The target was a four-helix bundle protein from Balneolaceae, possibly a single domain of a longer chain. Its binding site ran mainly along two helices and mixed aromatic and small side chains with polar and charged ones.

Target sequence: MHNYKELSVWNKSVSLATDIYASTKTFPGIEKFGITSQIRRSTVSISSNIAEGAGRFGKKEFRHFLNIAYGSSFELETQLIISKNLDYLSELQFNQLTEDLITIQKMLYKLIKSLN

Starting 63-residue minibinder: MTEEERAELFDKYMEAYNEKAKNGEDTSEISEAIVEELPDLSGETFYEYFEKFYEKHGDKYFN

All structures and binding effects were computed, and none was tested by experiment. In the starting model, binder helices 1 and 2 met the target around W10 and N11, while helix 3 lay across V44 and Y21. Each variant was built on and compared with the working design, the best one so far.

Y54H, in binder helix 3, was predicted to bind more weakly. The tyrosine had rested against target Y21, K25 and R40, whereas the histidine variant could not be placed reliably. A smaller, more polar ring may have covered that surface less well.

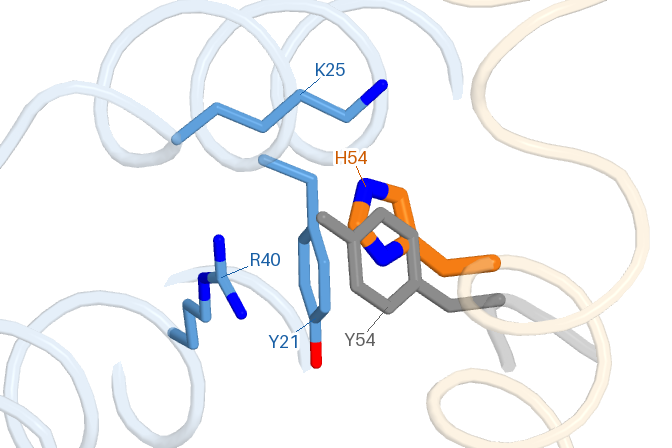
Y54H beside target Y21, K25 and R40, with the old side chain gray, the new one orange and target residues blue. Dashes in these pictures mark polar contacts in a single prediction; only those that persist from model to model count as bonds in the text.

The predicted effect of S31E, in helix 2, was negative. Serine had touched target W10 and hydrogen-bonded to N11. The variant's binding mode was uncertain, but a long, charged side chain plausibly fitted poorly in this close approach.

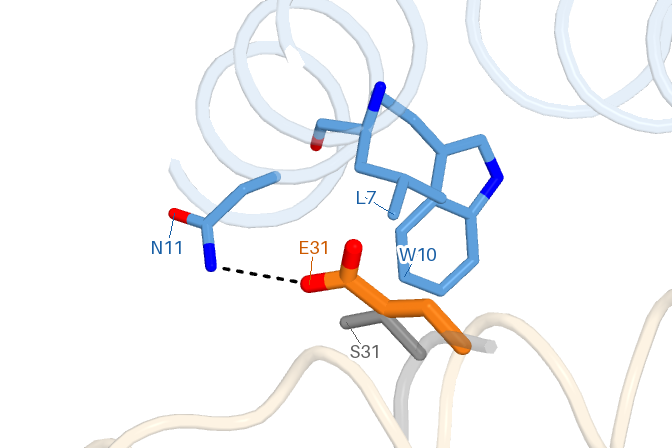
S31E with target L7, W10 and N11.

Together, S31V and F50L were computed to be strongly unfavorable, and yielded no dependable complex. Valine lacked the hydroxyl that had bonded to target N11, and leucine replaced a helix 3 ring lying against target A17, Y21 and V44. Either change could have been responsible.

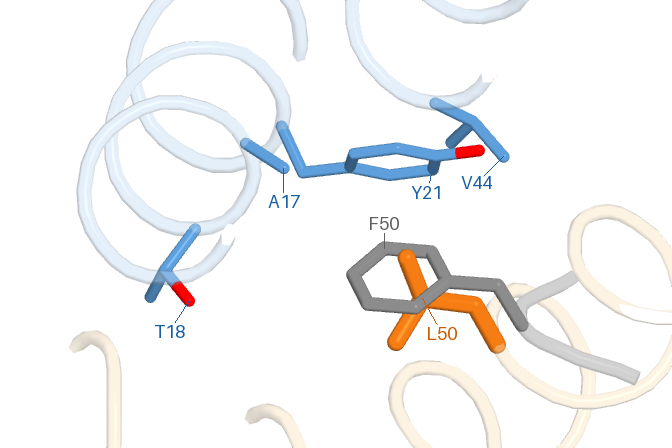
F50L with target A17, T18, Y21 and V44.

A variant combining S28L in helix 2 with S42Y in a loop was much less likely to bind, by the model. Binder S28 had only grazed target L7 and N11, and S42 had grazed E52. With the variant's placement unresolved, these slight contacts did not explain the loss.

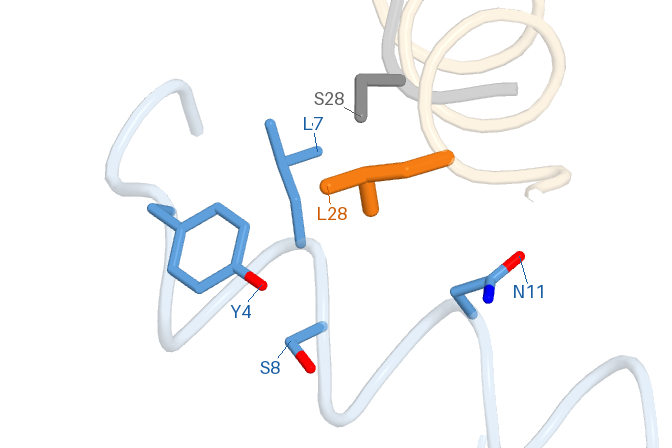
S28L with target Y4, L7, S8 and N11.

E51R, in helix 3, was predicted to weaken binding. Glutamate had leaned on target Y21 and hydrogen-bonded to it. No reliable arrangement emerged for arginine, which cannot accept that bond and may have been repelled by target R40 nearby.

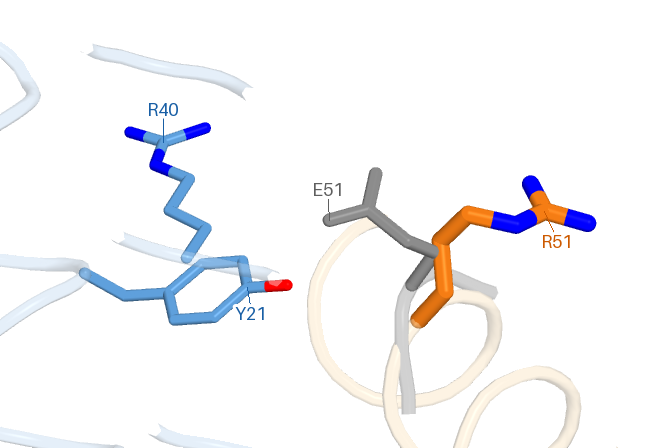
E51R with target Y21 and R40.

Pairing Y17M with E51Q had a large negative predicted effect and left the binder's position in doubt. Y17, in binder helix 1, had covered target W10 and V14 and bonded to the N11 backbone. Methionine offered neither ring nor hydroxyl, while glutamine removed the charge facing target Y21. Their contributions could not be separated.

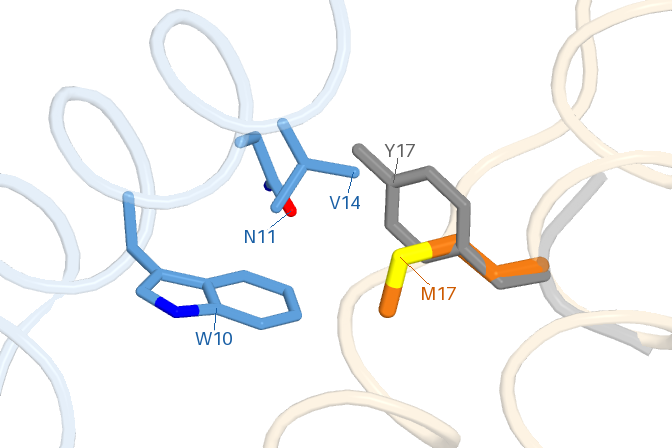
Y17M, with the variant laid onto the earlier design's pose, near target W10, N11 and V14.

Y54M was predicted to bind far more weakly, again without a trustworthy complex. Like histidine, methionine failed to stand in for tyrosine against target Y21, K25 and R40, suggesting a need for a large aromatic surface.

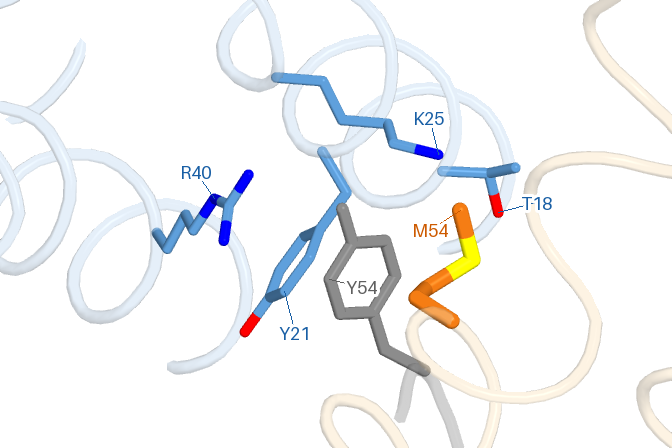
Y54M with target T18, Y21, K25 and R40.

G43E with F62L was computed to be favorable, and this variant became the working design. In helix 3, glycine had scarcely reached target S48 and E52, whereas glutamate hydrogen-bonded to S45 and N49, polar groups suited to a carboxylate. Leucine in the terminal loop retained contact with target T18 and Y21 and added A22, but lost a backbone bond to K25. Binder Y54 also shifted from target K25 and R40 to bond with T18. Neither substitution was tested alone.

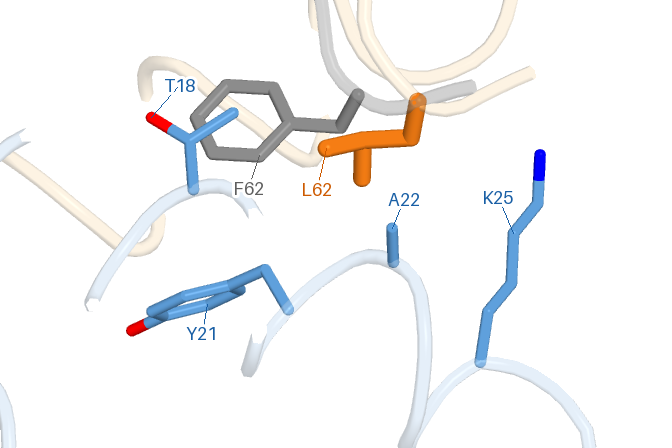
F62L with target T18, Y21, A22 and K25.

E44R and Y61S, both in helix 3, together made binding much less likely, by the model, which found no convincing placement. Binder E44 had formed a salt bridge with target R41, so the reversal probably replaced attraction with repulsion. Binder Y61 had only brushed target T18, though losing its ring may also have mattered.

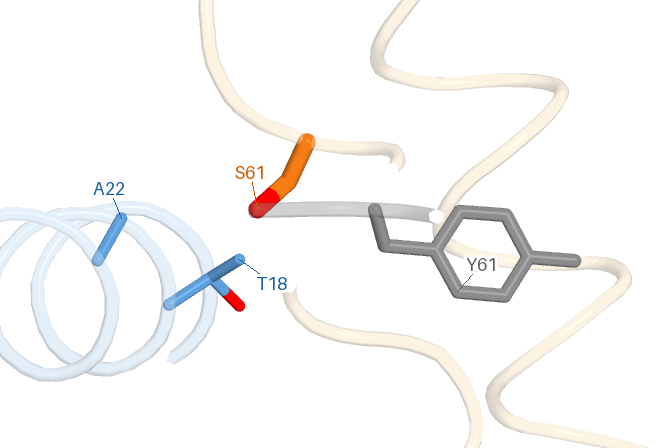
Y61S with target T18 and A22.

The combination of S28M and Y61F was predicted to bind much more tightly and was carried forward. Where serine had made glancing contact, methionine lay across target Y4, L7, S8 and N11, apparently burying nonpolar surface. Phenylalanine remained marginal at target T18, and an approach between binder D40 and the like-charged target E52 disappeared. The contacts pointed to methionine without isolating it. Leucine had fared badly here, perhaps because of its branching or the accompanying S42Y.

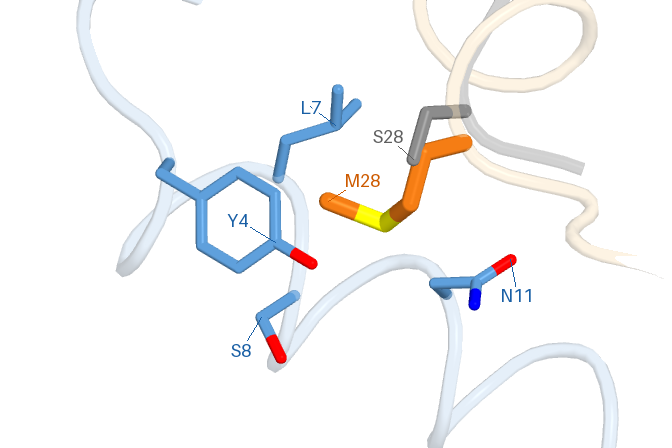
S28M with target Y4, L7, S8 and N11.

V35I with Y54W had a positive predicted effect, and both substitutions were retained. Isoleucine in helix 2 kept the contacts with target M1 and W10 and reached A51. Tryptophan gave up hydrogen bonds to target T18 but spanned T18, Y21 and A22, while binder F50 moved from target V14 onto A17 and Y21. The pair's gain was consistent with position 54 favoring a broad ring.

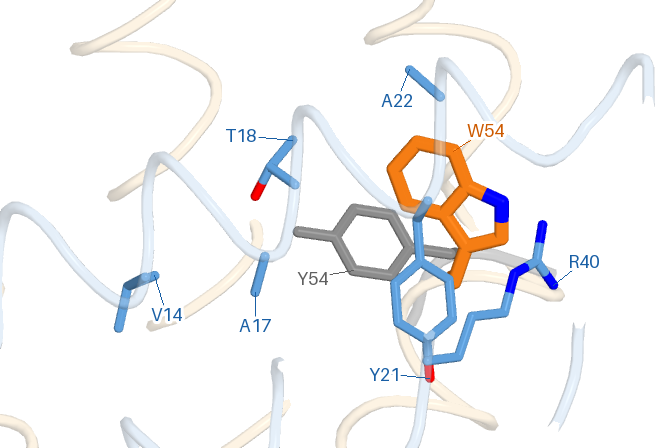
Y54W with target V14, A17, T18, Y21, A22 and R40.

Y47I plus E51L, both in helix 3, was computed to be highly unfavorable. Isoleucine still met target R41 and V44 but exchanged R40 for S45. Leucine touched R40 and lost glutamate's packing and hydrogen bond with target Y21. Every replacement of binder E51 had fared worse, suggesting that its carboxylate mattered, although only arginine was tested alone.

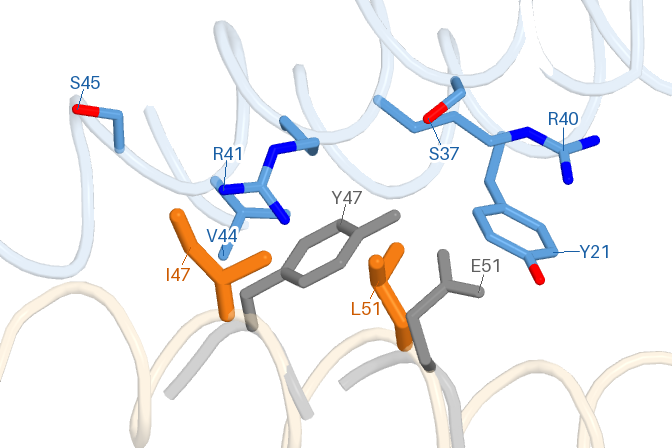
Y47I and E51L with target Y21, S37, R40, R41, V44 and S45.

With M14V in helix 1 and I34A in helix 2, the binder was predicted to bind much more weakly. Methionine had pressed against target V14 and isoleucine against W10, and both shorter replacements barely reached these partners. Binder F46 also lost target W10, so the pair probably left this hydrophobic patch underfilled.

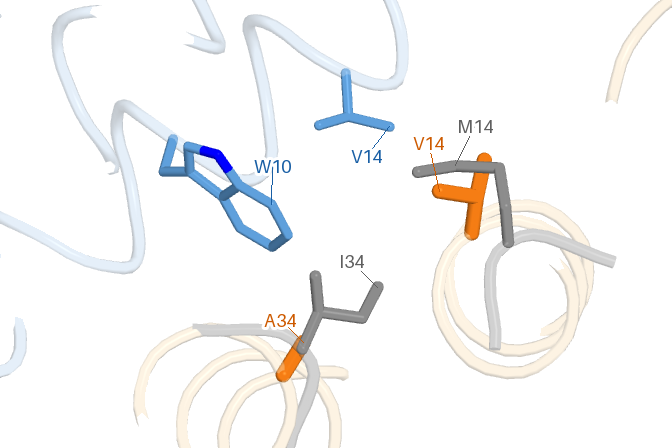
I34A and M14V with target W10 and V14.

Y17W was more likely to bind, by the model, and entered the working design. Tyrosine had by then bonded to target S15 and to both the backbone and side chain of N11. Tryptophan kept only the N11 side-chain bond but extended the packing from N11 and V14 to S15. Its wider ring apparently outweighed the lost hydrogen bonds.

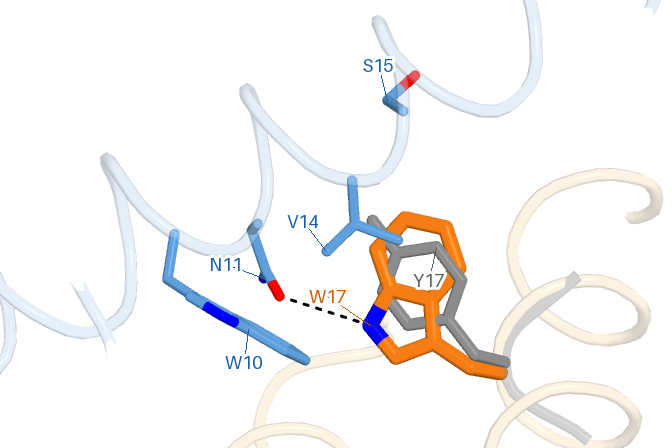
Y17W with target W10, N11, V14 and S15.

The predicted effect of S31N was strongly negative. Asparagine preserved serine's contacts with target W10 and N11 and added L7, although binder I35 lost W10. These contacts hardly accounted for so large a decline, but the results with glutamate and valine also fitted a position with little room to spare.

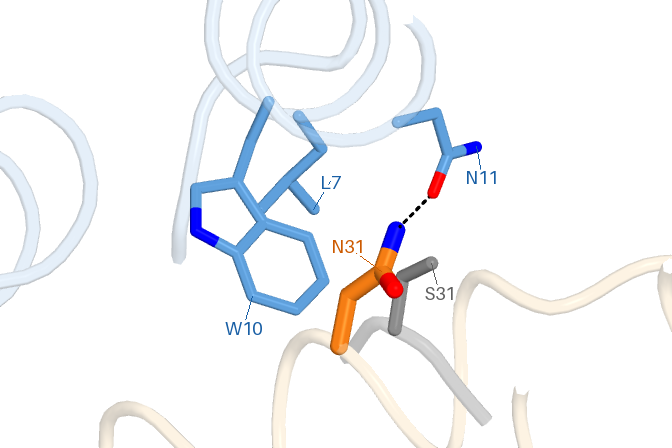
S31N with target L7, W10 and N11.

I35T together with L41S was computed to be very unfavorable. Isoleucine had been touching target H2 and W10, and the more polar threonine retained only W10. Loop position 41 remained marginal at target E52, while binder N18 lost a hydrogen bond to target T18. Reduced hydrophobic cover was a possible cause, as was poorer packing within the binder after the loss of leucine.

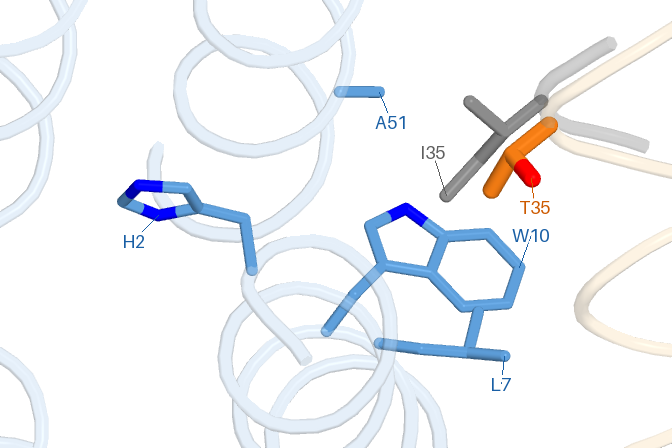
I35T with target H2, L7, W10 and A51.

The best design overall carried Y17W, S28M, V35I, G43E, Y54W, Y61F and F62L. Its interface was modeled with confidence, and it was predicted to bind much more tightly than the starting design.

Final sequence: MTEEERAELFDKYMEAWNEKAKNGEDTMEISEAIIEELPDLSEETFYEYFEKFWEKHGDKFLN

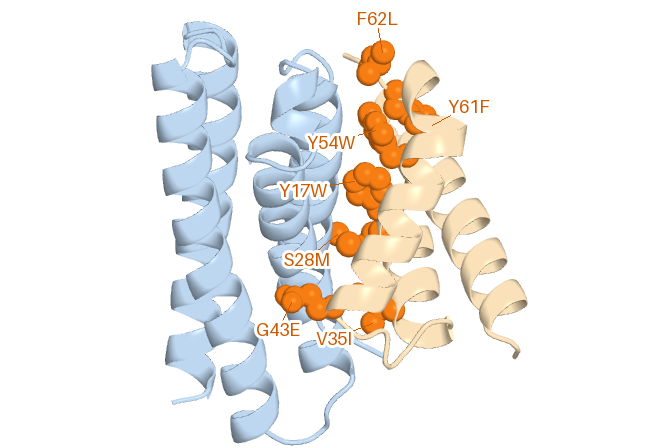
The final complex, with the target pale blue, the binder pale orange and side chains that differ from the start as orange spheres.

The predictions favored nonpolar cover over the start of the target's first helix, with binder M28 on L7, I34 and I35 on W10, and M14 on V14. They also favored large aromatics, with binder W17 over target N11 and V14, W54 against Y21, and Y47 and F50 around V44. The preferred polar partners were a small serine at binder position 31 for target N11, and glutamates at 43 for S45 and N49, at 44 for R41 and at 51 for Y21. Only the preferences at 17, 31, 51 and 54 had support from single substitutions. The predictions argued against enlarging position 31, placing arginine at 44 or 51, and shrinking the aromatic and hydrophobic side chains that covered target W10, V14 and Y21.